Interviewer: This site on a bacterial thioredoxin family protein mixes exposed rings and cysteines with charged side chains, so a binder must cover greasy surface without stranding a charge. Our candidate is a 67-residue minibinder.

The target is: MNIGDPAPPFELPATDGTSHGLDGSLTAVVFTCNHCPYALAWHDRLLAVARDYDGRARMLLINPNDAERYPRDSAEAMRERVEGDGGWPVPYLRDESQAVARDFGAKTTPDVFVVDADGRLAYRGAPDSDYEDPSQDAAWLRGALDAVLAGEQPEPAETEPVGCSVKWSQ

The starting binder is: MVSRQEAIYVVEDLAHFLGIKNIPNPEKMSKEELAEALEEFIKIDGGKYPYAKEMIEIAKEYIEQVK

This is the structural model for those sequences.
Amino acid sequence: MNIGDPAPPFELPATDGTSHGLDGSLTAVVFTCNHCPYALAWHDRLLAVARDYDGRARMLLINPNDAERYPRDSAEAMRERVEGDGGWPVPYLRDESQAVARDFGAKTTPDVFVVDADGRLAYRGAPDSDYEDPSQDAAWLRGALDAVLAGEQPEPAETEPVGCSVKWSQ
Amino acid sequence: MVSRQEAIYVVEDLAHFLGIKNIPNPEKMSKEELAEALEEFIKIDGGKYPYAKEMIEIAKEYIEQVK
């Protein structure tokens, strides 16, 4: 999937039993998992973005990992994590078939896809330039959301996703 | 219990996260070689990276299984 392409539609279950997909509003679709150090390092920054953009952009976090081979990424493990944290400000979705991750071309956890109100990909990549630097605040993602909200094209529109490989089923 | 496939993923992911280059293909490692690699990665981490904590705990579990 390339910048400007229509994003694939989807509907996935969240940990609370509700169902979510793209709805014609500005949405950050972020592939993640429960155990990847990159995903964990960026997680609080991603949640801060979700809080800061509440009412202007949505965020959907998607775990696509094979739960047969990596049961720590199962729907039950996802629910336990959200509940153990006292709830998240955004839905945590299970892509059990991995069809959504395949359709998006997700490669790592995290892998960030910003979909604009026309349903087109506006940004793809990492949240910011350095998962190791705790002073960073997901500036690439924030910059992409700000640009789209202003009717502008993100710059950069694309960065290299950095993370653990998505754990594909055989 | 940590499966062989999980141990392979943990070797790959920790090596990548810690910046370790030139590891042998984990899919060709014996269970003893996987455990030895994970022991080395735990030393390199040394508790320095709190986000690696869960991966380190999976690694420790696998090492104990191989003993």

How do they meet?

Designer: All structures and outcomes here are computed, with none confirmed by measurement. On the binder's first helix, Q5 and E6 meet the target's R69 to R72 loop, Y9 and D13 reach target K167, and H16 and F17 lie against target Y38. The third helix covers target H35, P37, L40 and A41. Residues are the binder's unless I call them the target's.

Interviewer: Does E6->D/D13->E/Y51->Q outperform the starting design at binding?

Designer: No, it is predicted to underperform badly. E6 and D13 originally form salt bridges with target R72 and K167, while Y51 covers target P37, L40 and A41. The variant has no reliable placement. Resizing the acids and removing the ring could each contribute.

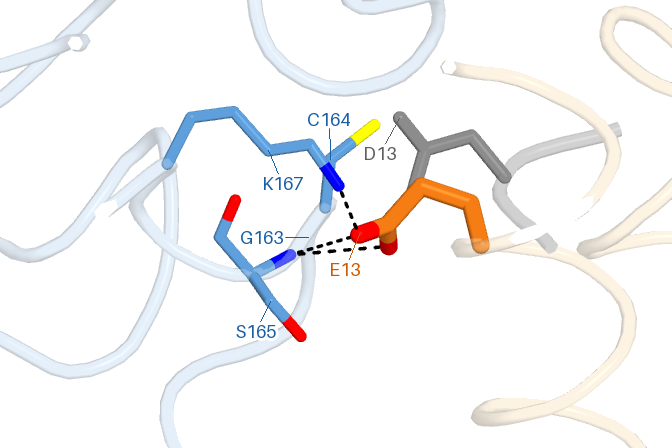
D13->E near target C164 and K167, with the old side chain gray, the new one orange and target residues blue. Here and below, any dashes link polar atoms that lie close in one sampled model; the discussion ignores those that don't recur across predictions.

Interviewer: How would you characterise the impact of H16->T on the bound state?

Designer: The modelled bound state is destabilised. H16 rests against target Y38 and hydrogen-bonds to it. Threonine may be too short to reach across, though its position is uncertain.

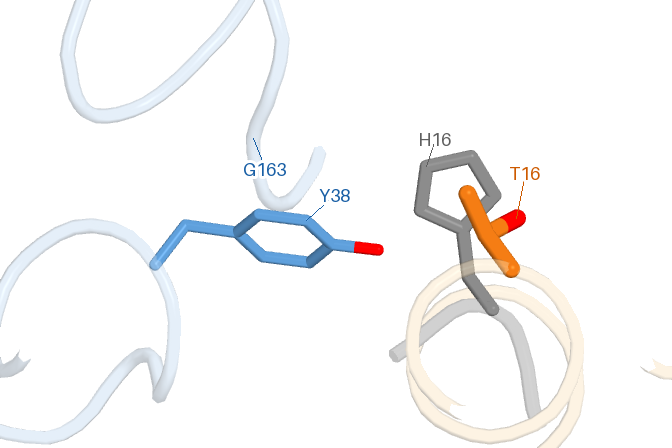
H16->T beside target Y38 and G163.

Interviewer: Would H16->F be an affinity-maturing change?

Designer: No, predicted affinity erodes sharply, and no clear pose emerges. Phenylalanine keeps a ring but lacks histidine's nitrogens, which suggests that this position needs a suitably placed polar group.

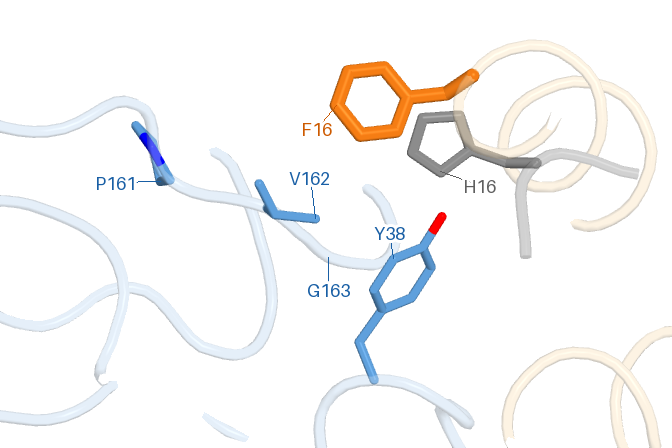
H16->F with target Y38, P161, V162 and G163.

Interviewer: Is A52->F predicted to bind more strongly?

Designer: No, it appears to bind more weakly in the model. A52, on the third helix, just grazes target P37. A ring may crowd that spot, but the variant's placement is unresolved.

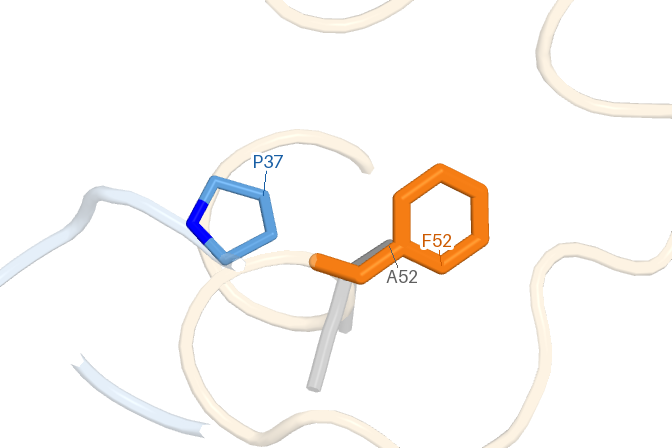
A52->F near target P37, overlaid on the earlier design's pose.

Interviewer: Before I put Y9->F on the order sheet, does it hurt binding?

Designer: No, it is predicted to help greatly, and becomes the running best. Y9 leans on target K167; F9 keeps that contact and adds target R69 and Y70, although M55 loses target H35. Shedding the hydroxyl probably lets the ring settle closer without burying a polar group.

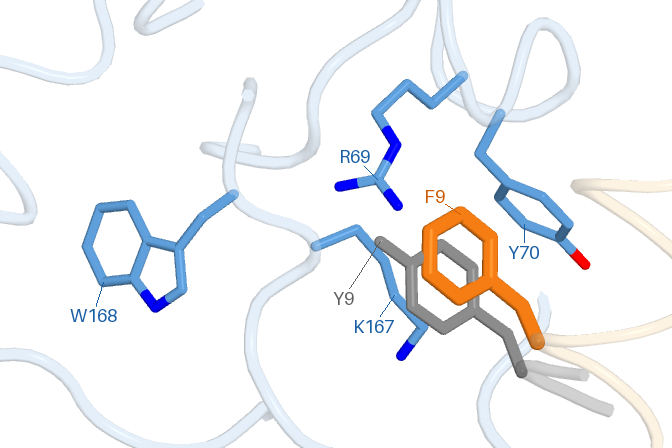
Y9->F among target R69, Y70, K167 and W168.

Interviewer: Does E40->L outperform the running best?

Designer: No, it falls far behind in the prediction, with no dependable pose. E40 sits on the second helix without lasting target contact, so the contacts don't explain this.

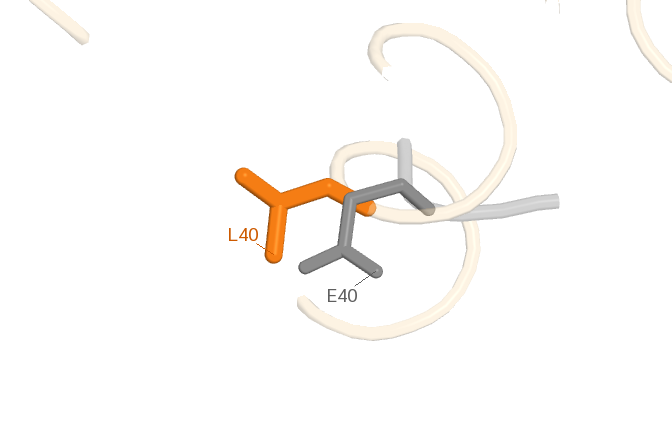
E40->L, with no target residue close enough to draw.

Interviewer: What does V10->I do to the bound state?

Designer: It is predicted to stabilise it, and is carried forward. Either side chain only brushes target Y70. Further along the first helix, H16 trades its hydrogen bond with target Y38 for one to the backbone of target G163, so the extra carbon may adjust how the helix sits.

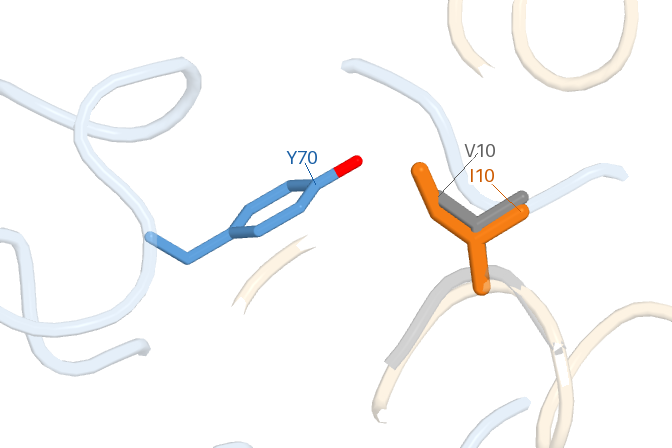
V10->I beside target Y70.

Interviewer: Would V2->I/H16->Y/F17->A mature affinity?

Designer: No, computed affinity drops steeply. V2, in a loop, hardly reaches target R72, but H16 bonds to target G163, and F17 covers target P37, Y38 and Y131. The variant cannot be placed reliably. Losing the F17 ring is a plausible cause, though this round doesn't isolate it.

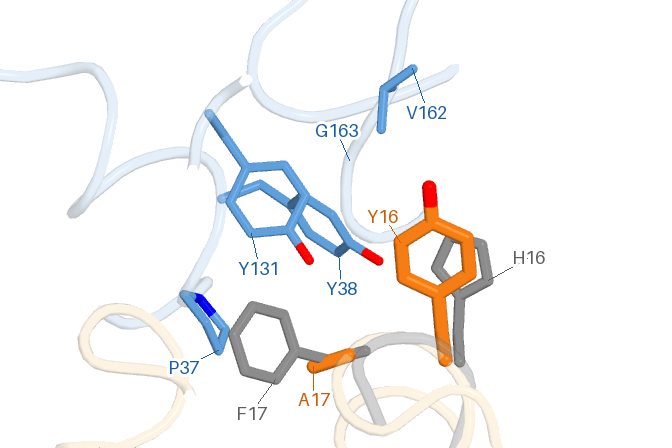
H16->Y/F17->A overlaid on the earlier pose, near target P37, Y38, Y131 and G163.

Interviewer: Is D13->E/A52->L/E54->I expected to bind more strongly?

Designer: No, it is expected to bind far more weakly, and its pose is uncertain. In the running best, D13 pairs with target K167, A52 now sits against target P37, and E54, also on the third helix, hydrogen-bonds to target H35. Isoleucine cannot make that bond, and the other two changes may add crowding.

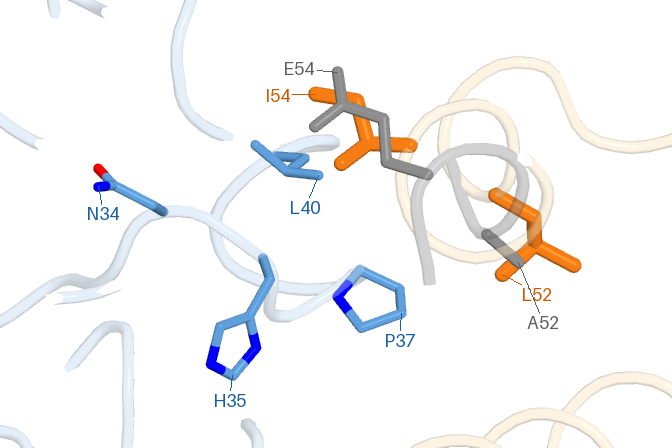
A52->L/E54->I with target N34, H35, P37 and L40.

Interviewer: If I order E6->W/F9->W/E54->I, does binding suffer?

Designer: Yes, predicted binding suffers badly, with no settled arrangement. The changes remove the acids that engage target R72 and H35, and enlarge the ring beside target R69, Y70 and K167. Their effects cannot be separated here.

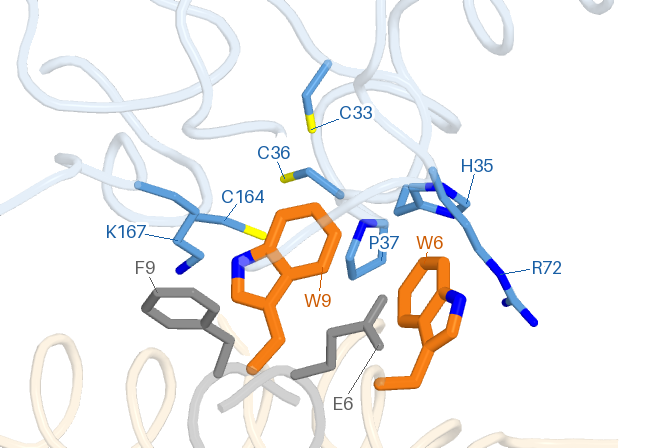
E6->W/F9->W with target H35, P37, R72, C164 and K167.

Interviewer: Does F41->L outperform the running best?

Designer: No, it is predicted to underperform. Neither residue holds a target contact from the second helix, yet A52 loses its contact with target P37. The phenylalanine may support the binding face from within the fold.

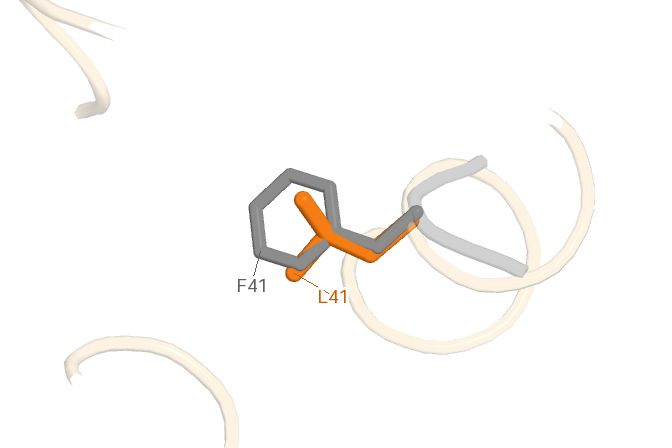
F41->L, with no target residue within drawing range.

Interviewer: How does F9->W alone affect the bound state?

Designer: The computed bound state is greatly destabilised. F9 fits among target R69, Y70 and K167, whereas the tryptophan variant finds no convincing pose. As tyrosine also trails phenylalanine, I infer that this niche prefers a compact, wholly nonpolar ring.

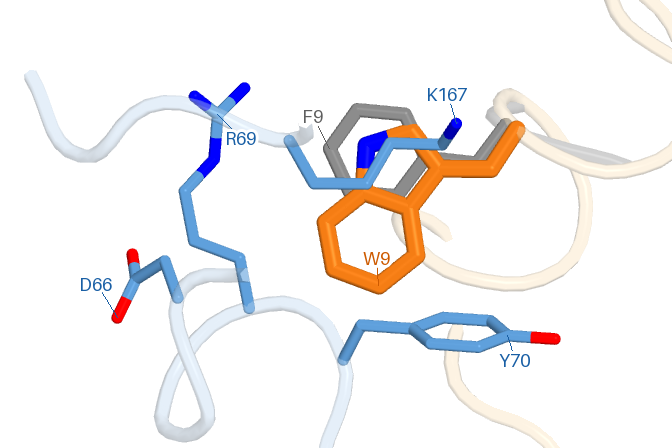
F9->W overlaid on the earlier pose, among target D66, R69, Y70 and K167.

Interviewer: Would D13->G/Y51->F/A52->L count as affinity-maturing?

Designer: No, it severely erodes predicted affinity. G13 gives up the contact with target C164 and the salt bridge to target K167. F51 keeps target P37 and A41 but exchanges target L40 for Y131 and E132, while L52 stays on target P37.

S3 and Q5 gain contacts along the target's R69 to P71 stretch, but E6 loses its salt bridge and F9 loses target R69 and Y70. The binder seems to shift, with no single change clearly responsible.

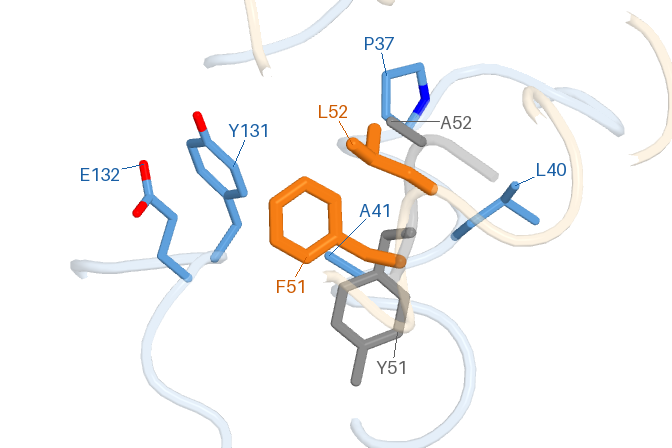
Y51->F/A52->L with target P37, L40, A41, Y131 and E132.

Interviewer: Is E40->L/I42->V/E54->D predicted to bind more strongly?

Designer: Yes, it appears stronger in the model, and all three are kept. D54 preserves the hydrogen bond to target H35 and the contact with target L40, and now also nestles against that histidine. Positions 40 and 42, on the second helix, make no lasting target contact before or after. The shorter acid may fit more snugly, but it isn't tested separately, and the contacts don't explain why E40->L is tolerated here after faring so poorly alone.

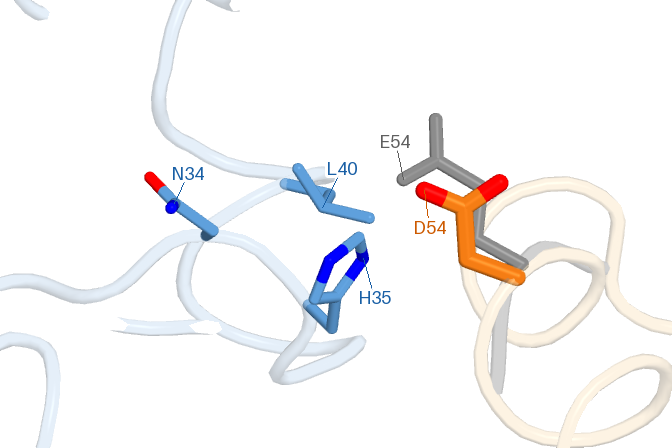
E54->D beside target N34, H35 and L40.

Interviewer: Before E6->R/F9->I/F17->M goes on the order sheet, does it hurt binding?

Designer: Yes, the prediction is much worse, with no trustworthy pose. Arginine puts a positive charge where E6 pairs with target R72, and the rings facing target Y70 and Y38 both disappear. Repulsion and poorer packing are both plausible.

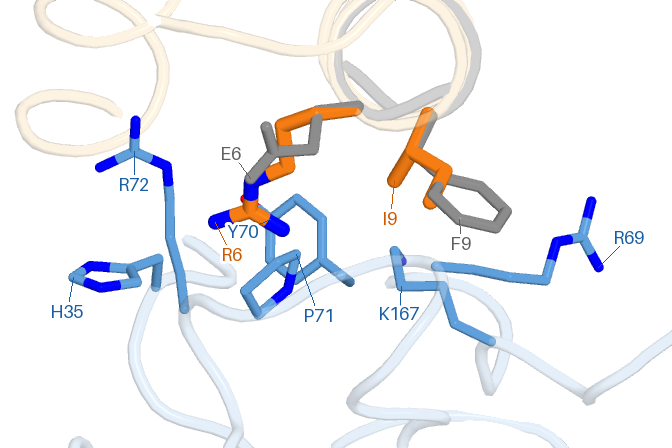
E6->R/F9->I overlaid on the earlier pose, near target R69, Y70, R72 and K167.

Interviewer: Does F17->A by itself outperform the running best?

Designer: No, it is predicted to underperform by a wide margin. F17 spans target P37, Y38 and Y131, while alanine reaches only the proline. A methyl group seems too small to cover this cluster of rings.

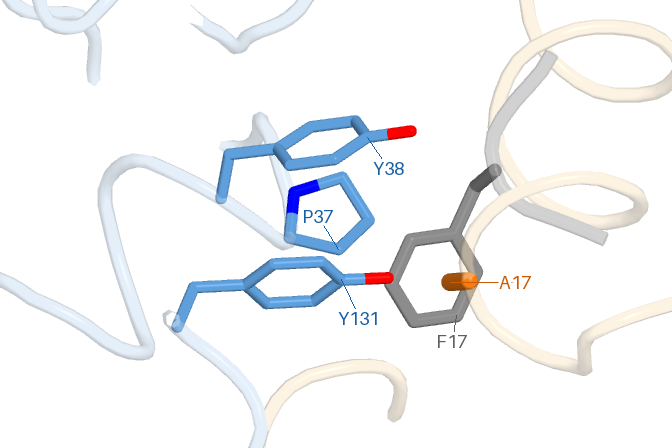
F17->A with target P37, Y38 and Y131.

Interviewer: How would you characterise the impact of H16->K/I20->V/N22->D?

Designer: The modelled bound state is stabilised, making this the running best. K16 retains the hydrogen bond to the backbone of target G163 but no longer rests on target Y38. Loop positions 20 and 22 have no persistent target contact either way. Lysine's long, flexible donor may suit a backbone carbonyl, though the gain belongs to the set.

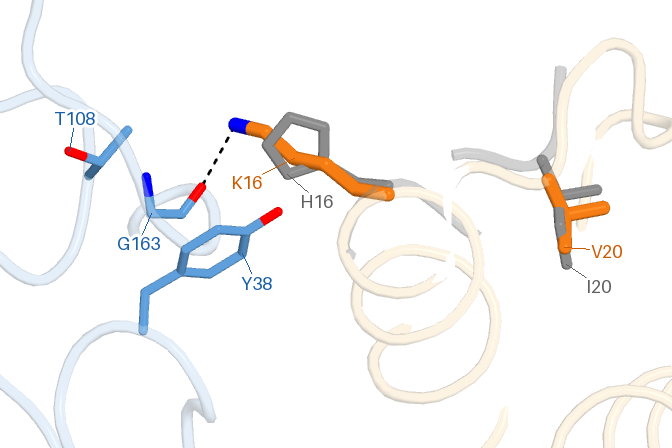
H16->K/I20->V with target Y38, T108 and G163.

Interviewer: Which design comes out best overall?

Designer: The one carrying Y9->F/V10->I/H16->K/I20->V/N22->D/E40->L/I42->V/E54->D. It is predicted to be far better than the start, with a confidently modelled interface.

Its sequence is: MVSRQEAIFIVEDLAKFLGVKDIPNPEKMSKEELAEALELFVKIDGGKYPYAKDMIEIAKEYIEQVK

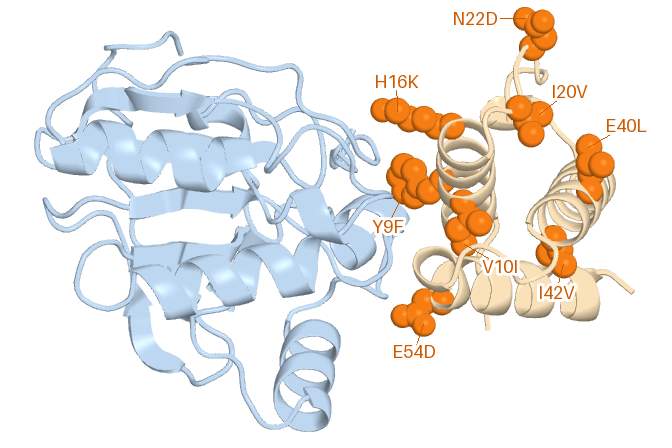
The whole final complex, with the target pale blue, the binder pale orange and side chains that differ from the start as orange spheres.

Interviewer: So what does this target want from a binder?

Designer: The predictions favor phenylalanine at 9, against target R69, Y70 and K167, and at 17, over target P37, Y38 and Y131. Single changes support both, along with isoleucine at 10 and phenylalanine at 41. At 16 they favor a hydrogen-bond donor that reaches the backbone of target G163, as histidine and lysine can.

Combined changes give less direct support to E6 for target R72, D13 for target K167, D54 for target H35, and Y51 over target P37, L40 and A41. Keep those acids and that ring, and avoid tryptophan at 9, threonine or phenylalanine at 16, a tiny side chain at 17 and bulk at 52.